Designing a minibinder against a Saccharospirillum MarR family regulator

The target, a winged helix-turn-helix transcriptional regulator: MTDIPDIPTPSGNGQLELDYLARDLPFLSRVLRSYIRNETANAYQELDVEPGEIAITNLIGINPGISQNDLAAATVLKKPAVTKIVRAMEDKGLVKRERVKTDKRYNALKLTKAGEKRRDAMRQRMESQREALMAVFSDREQTDFFDMMNRLCMHLAERSREADSKTNL

The starting binder, 85 residues long: SDDLKAEVKAVGAEVMAYLKDDDADDEDAEKLIERLQKKYSPEAVAIAFFMYGDDLVIDPFMKITGISNDELLSLYLEYAQKNSQ

Here is the predicted structure of the unmutated complex.
Amino acid sequence: MTDIPDIPTPSGNGQLELDYLARDLPFLSRVLRSYIRNETANAYQELDVEPGEIAITNLIGINPGISQNDLAAATVLKKPAVTKIVRAMEDKGLVKRERVKTDKRYNALKLTKAGEKRRDAMRQRMESQREALMAVFSDREQTDFFDMMNRLCMHLAERSREADSKTNL
Amino acid sequence: SDDLKAEVKAVGAEVMAYLKDDDADDEDAEKLIERLQKKYSPEAVAIAFFMYGDDLVIDPFMKITGISNDELLSLYLEYAQKNSQ
């Protein structure tokens, strides 16, 4: 237990002793998220990225022709937020809409050339951020870390589906 | 204190309910934050948003209240240490 490092406080002058918190997944995830938020803000400042824009841009780029309804269903974003972000991207010339002949309410979303360039810039910056964050680990350790993280996420997703069959908390 | 822990739990429940409301918009988030800050201590609200929220609620909370990400983390770290036992 004493070989687990303490986390520095944001004030910079003290360290918070963790004891058993050093193995508490909710605690560690919240702390990690908080520090990653700082790193993300720094990484995206020059790109002027709006909240949720990263996920929406990537989903449209990966799934050209995705409907706005399907896009909303695939994100954790609220439907009004998705609508607002898509409209802003349209106004900036980053995304365009196409009407499908068989469904006049269906609006297929596709990135423009400018939208793909913005997506590439986001990807490059995210990759640079990941490399900087993971530099503390060897290549083998990074592979193992992401493998274990993905396996944990899959396990928790399965448990969440089981819990949803009983209550929505 | 025990009062703080109880308030954090109560606010947390409201934050989680908001996160499940897929049709909520920015005005709904602002109304939620304003209502909770009138009913509960500012410290409890901040800790609960940090613990139970995600970027969808934490970002608006920080913008509306002026609290920083570092301030939120500091409040949570102290809370977690005192209430981990």

The site includes a helical stretch of the target bearing F27, R30, R33, S34, R37 and N38, and a loop from V76 to K78 that leads into K79 and P80. All structures and binding outcomes here are computed, not measured. Mutations are always in the binder, and each mutant is compared with the parent sequence, the best design up to that point.

What happens with Y18→F, D59→N, L73→I and Q85→S? Binder Y18 and Q85 hydrogen-bond through their backbones to target K78 and Y20, D59 pairs with target R37, and L73 rests against target P10, V31, S34 and Y35.

Prediction: Binding is reduced. Those hydrogen bonds and the salt bridge disappear, and I73 reaches only target S34 and Y35. Isoleucine's branching may fit less well, though any of these losses could matter.

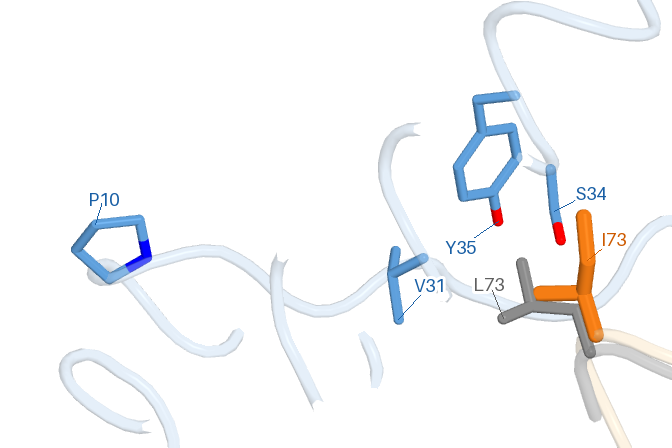
L73→I beside target P10, V31, S34 and Y35, with the old side chain gray, the new one orange and target residues blue. The close-ups each come from a single predicted structure, whose polar contacts are dashed; a bond that most other predictions lack is treated as absent in the text.

How do F50→Q, G53→D, D55→Y and S74→M fare? Binder F50 lies against target R30 and S34, the backbones of F50 and G53 bond to target R33, D55 pairs with target R37, and S74 grazes target P10.

Prediction: Affinity is much lower. D53 forms salt bridges with target R33 and R37, and Y55 meets target P51 and L77, but Q50 makes little contact. The new charge pairs apparently cannot replace the lost aromatic packing, backbone bonds and D55 salt bridge.

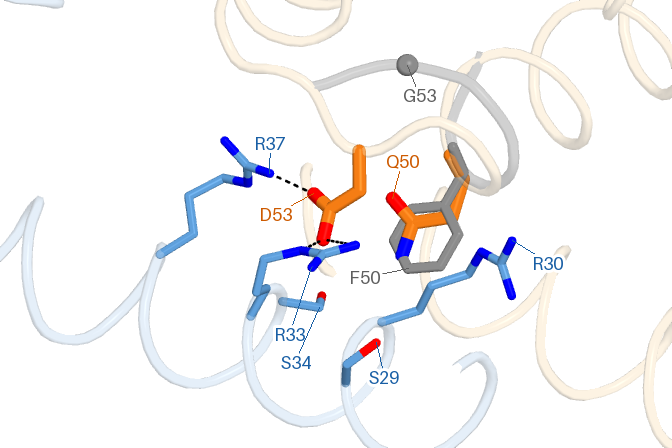
G53→D and F50→Q near target R30, R33, S34 and R37, with the parent overlaid on the mutant's pose.

What about K20→R and A80→P? Binder K20 skims target K78, and A80 touches target F27.

Prediction: Binding is unchanged, and the parent stays. R20 remains peripheral. P80 of the binder loses target F27, but binder Q81 picks it up, perhaps compensating.

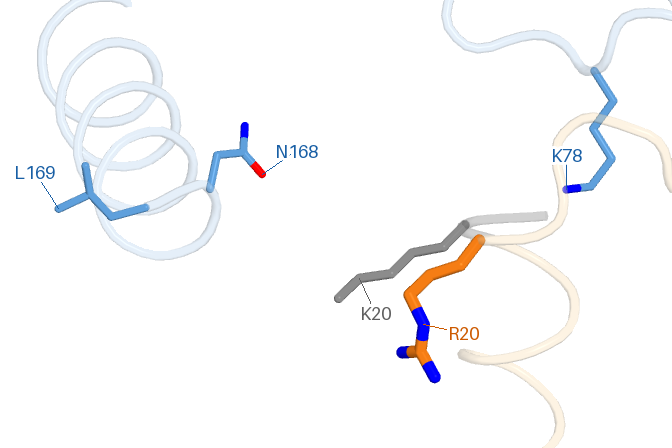
K20→R near target K78.

What do D70→R and L73→K do? Binder D70 touches target P10 and hydrogen-bonds to target N38, while L73 covers the patch around target V31 and Y35.

Prediction: This mutant is expected to bind more weakly. R70 loses the hydrogen bond, and K73 keeps only target S34. Positive charges probably suit neither that largely nonpolar patch nor the arginine-rich helix.

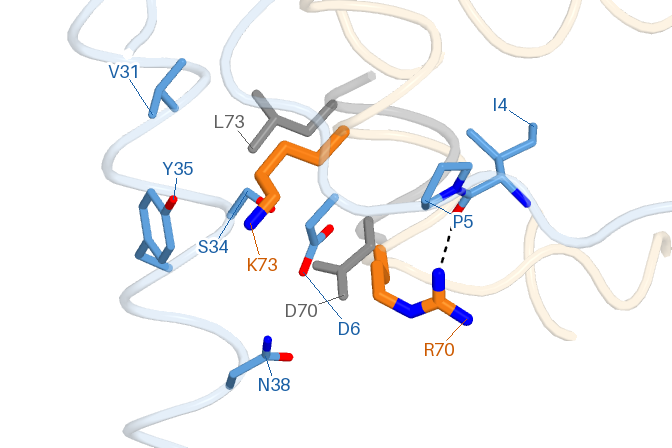
L73→K and D70→R beside target V31, S34, Y35 and N38.

What follows from L19→E and L56→Y? The backbone of binder L19 bonds to target K78, and L56 leans on target L77.

Prediction: Binding is improved, and this becomes the parent sequence. E19 keeps the backbone bond, Y56 spans target V76 and L77, and binder D55 settles against target R33 and R37. The larger ring may cover the loop better, and glutamate may suit the nearby lysines, but their effects are not separated.

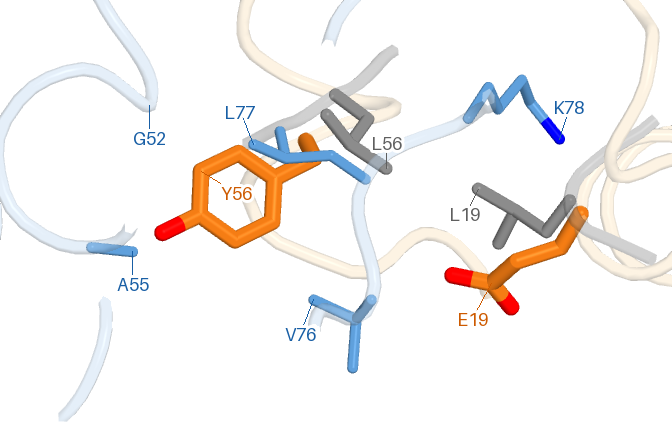
L56→Y and L19→E with target G52, V76, L77 and K78.

How does the binder respond to Y56→F and D59→V? Its Y56 sits against target V76 and L77, and D59 pairs with target R37.

Prediction: Affinity is lower. F56 shifts to target P51, A81 and I85, and V59 also meets P51. Binder D21 and D22 lose their backbone bonds to target K78 and K79. Removing the hydroxyl, the charge or both may let the binder slip along the loop.

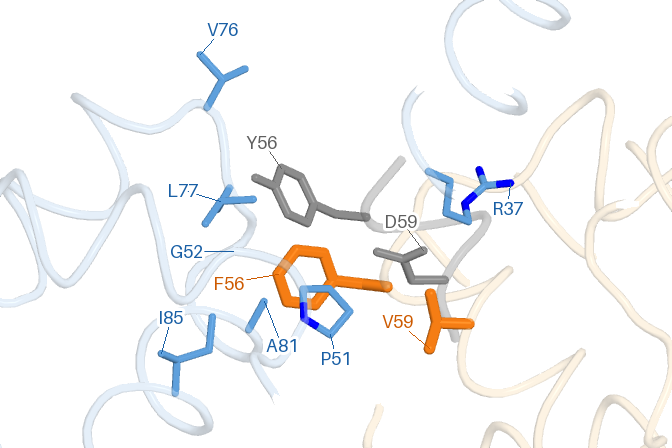
Y56→F and D59→V among target R37, P51, V76, L77, A81 and I85.

What comes of D54→N, I64→E, S74→N and Q81→V? Binder D54 and I64 have no stable target contact, S74 grazes target P10, and Q81 touches target L16 and bonds to the backbone of target E17.

Prediction: Affinity is higher, and these mutations join the parent sequence. N54 and V81 only brush target V76 and L21 respectively, while E64 and N74 make no lasting contact. The contacts do not explain the gain.

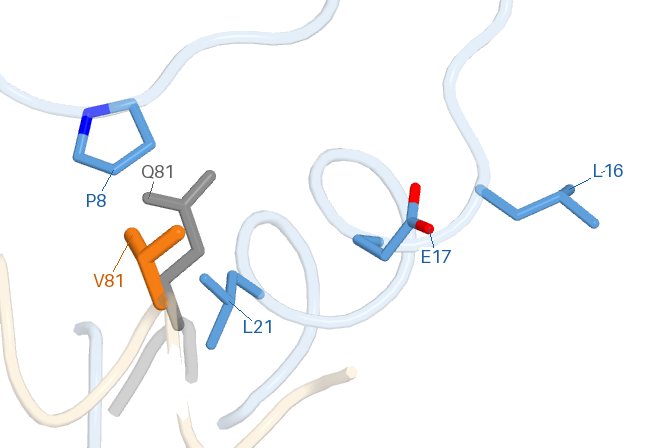
Q81→V near target L16, E17 and L21.

What is the effect of D21→L, F50→W, I58→V and Y76→F? The backbone of binder D21 bonds to target K78, F50 lies along target R30 and S34, and I58 touches target R37. Binder Y76 contacts target F27 and R30, hydrogen-bonding to the latter.

Prediction: The combination is expected to hurt. L21 keeps its backbone bond and W50 extends to target R33 and R37, but V58 barely reaches the arginines and F76 lacks the hydrogen-bonding hydroxyl. Those losses may outweigh the broader ring.

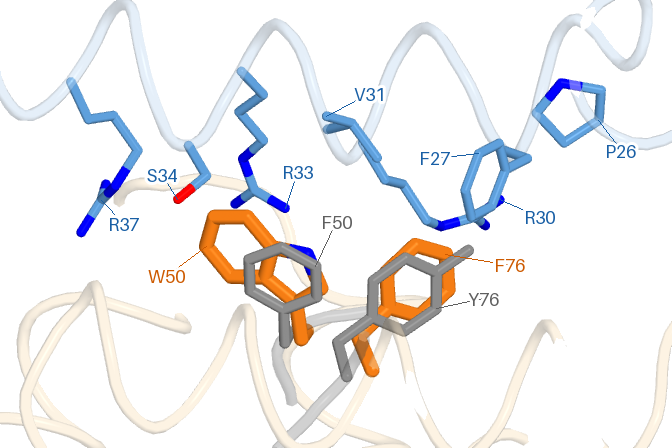
F50→W and Y76→F against target F27, R30, R33, S34 and R37.

Where do K20→A and D59→E lead? Binder K20 skims target K78, and D59 forms a salt bridge with target R37.

Prediction: Binding is essentially unchanged, so the parent stays. A20 remains marginal, E59 loses the bridge, and binder F50 loses its backbone bond to target R33. Binder D55 gains a bridge to that arginine, possibly offsetting the losses.

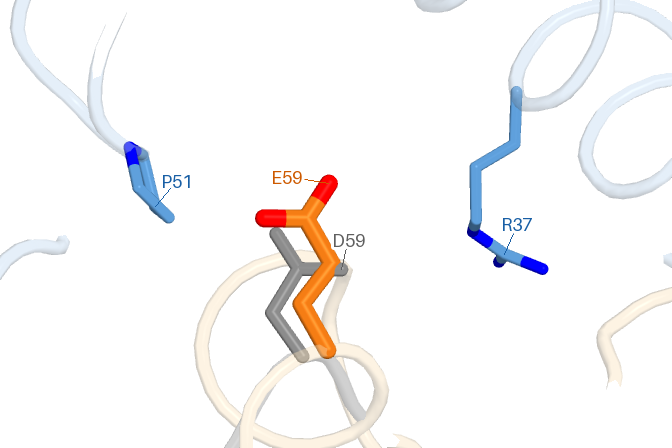
D59→E near target R37 and P51.

How about D55→N, I58→T, D59→E and N74→D? Binder D55 and D59 pair with target R37, I58 rests against it, and N74 has no stable contact.

Prediction: Binding is greatly reduced, with no reliable pose from which to read contacts. Since D59→E is tolerated in another mutant, losing the charge at 55 or the nonpolar bulk at 58 is a likelier cause.

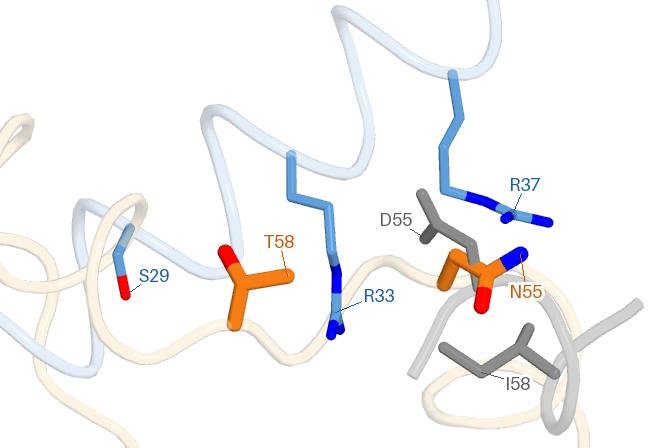
D55→N and I58→T near target R33 and R37, overlaid on the parent's pose.

What results from A24→L, F50→E, Y56→I and V81→M? Binder A24 grazes target K78 and P80, and V81 grazes target L21. Binder F50 lies against target R30 and S34, and Y56 against target G52, V76 and L77.

Prediction: The mutant is expected to bind far more weakly, and its placement is uncertain. Removing both aromatic rings plausibly weakens the hold on helix and loop together.

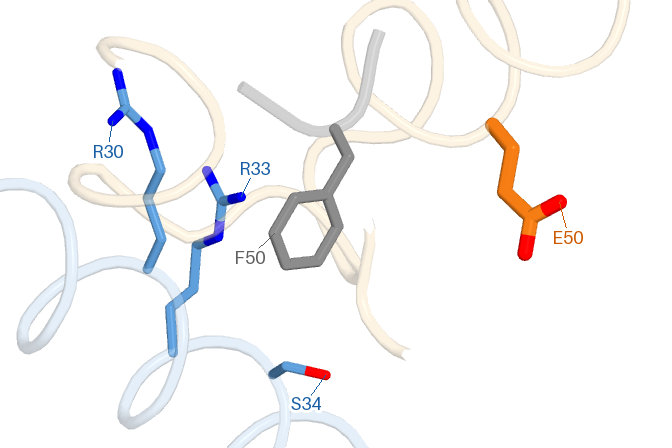
F50→E near target R30, R33 and S34, overlaid on the parent's pose.

What happens with G53→W, D55→P, I58→Q and L73→F? The backbone of binder G53 bonds to target R33, D55 and I58 engage target R37, and L73 covers target V31, S34 and Y35.

Prediction: Affinity is far lower, and no dependable complex emerges. The bulky rings may crowd the interface, while proline removes an acid and may distort the binder's helix. No single cause can be assigned.

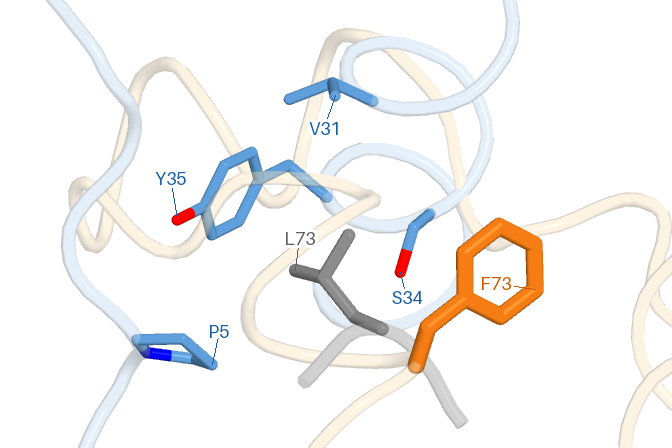
L73→F near target V31, S34 and Y35, overlaid on the parent's pose.

How do D22→Q, D23→E, M62→Y and N69→Q compare? Binder D22 and D23 hold target K79 by a backbone bond and a salt bridge respectively, M62 brushes target R37, and N69 hydrogen-bonds to target S34, R37 and N38.

Prediction: These mutations are expected to hurt. The links to target K79 survive and Y62 lies against target R37, but Q69 bonds only to that arginine, and binder D70 loses target N38. Glutamine may be too long for the network asparagine makes.

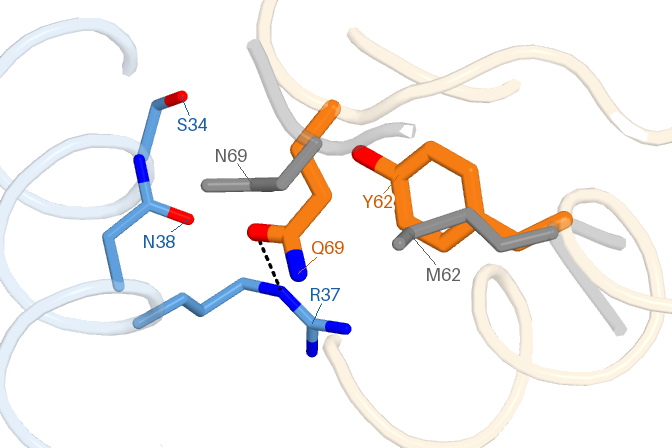
N69→Q and M62→Y with target S34, R37 and N38.

What do D3→K and D59→E bring? Binder D3 has no stable target contact, and D59 pairs with target R37.

Prediction: Affinity is about the same, and the parent is kept. K3 stays off the interface, and E59 trades the salt bridge for contact with target P51. This bridge seems dispensable, at least while position 59 remains acidic.

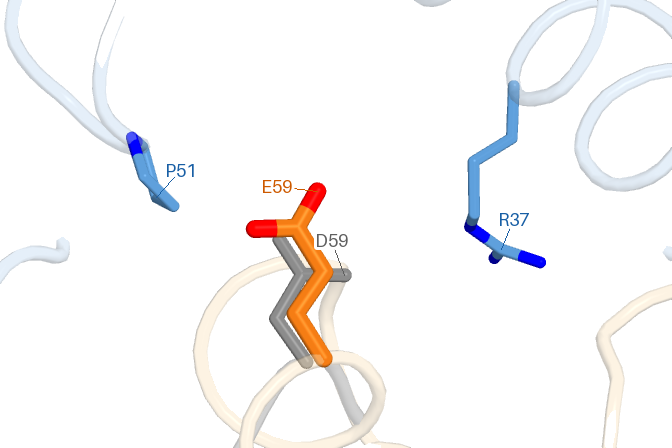
D59→E beside target R37 and P51.

What is the result of D23→M, I58→T, N69→Y and Y76→M? Binder D23 pairs with target K79, I58 touches target R37, N69 bonds to target S34, R37 and N38, and Y76 engages target F27 and R30.

Prediction: Binding is sharply reduced, and the pose is unreliable. Several polar anchors are replaced at once, which probably contributes, though their shares are unknown.

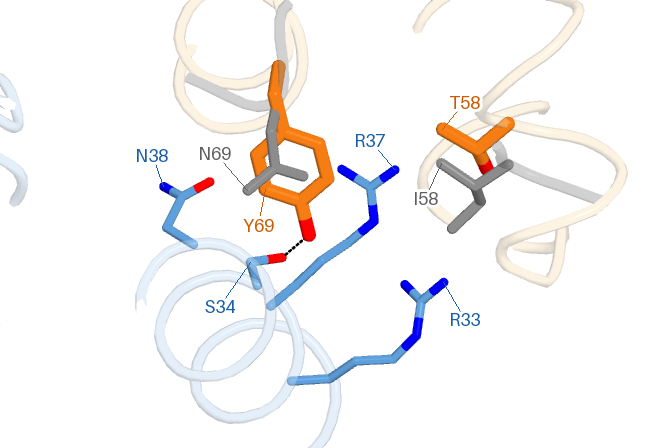
N69→Y and I58→T near target R33, S34, R37 and N38, overlaid on the parent's pose.

The best design carries L19→E, D54→N, L56→Y, I64→E, S74→N and Q81→V. It has a confidently modelled interface and is predicted to bind much more tightly than the starting binder.

Its sequence: SDDLKAEVKAVGAEVMAYEKDDDADDEDAEKLIERLQKKYSPEAVAIAFFMYGNDYVIDPFMKETGISNDELLNLYLEYAVKNSQ

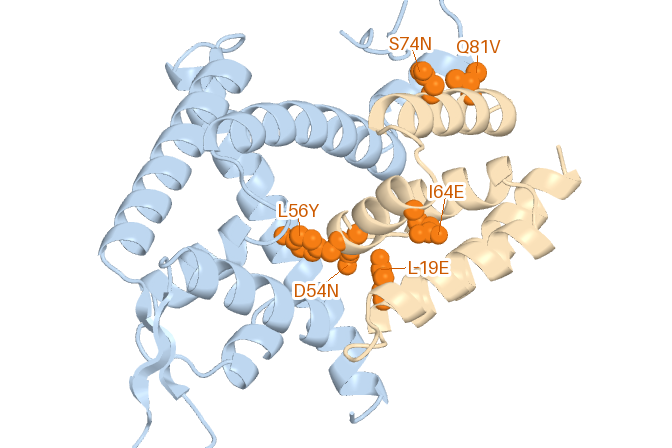
The final complex, with the target pale blue, the binder pale orange and side chains that differ from the start as orange spheres.

What does this target want from a binder? Because mutations come in groups, the preferences are inferred. Along the target's helix, the predictions favor binder F50 against target R30 and S34, a small G53 beside target R33, and acidic D55 with nonpolar I58 at target R37. They also favor the short amide of binder N69 among target S34, R37 and N38, binder L73 over target V31 and Y35, and binder Y76, hydroxyl included, at target F27 and R30.

Around the target's loop, they favor binder Y56 against target V76 and L77, backbone bonds from binder residues 18, 19, 21 and 22 to target K78 and K79, and binder acids at 23 and 26 facing target K79 and K84. Binder positions 3 and 20 look tolerant, and 59 accepts either acid. The predictions argue against positive charges at binder positions 70 and 73, removing the rings at 50 and 56, enlarging 53 or 69, and giving up the D55 charge or I58 packing.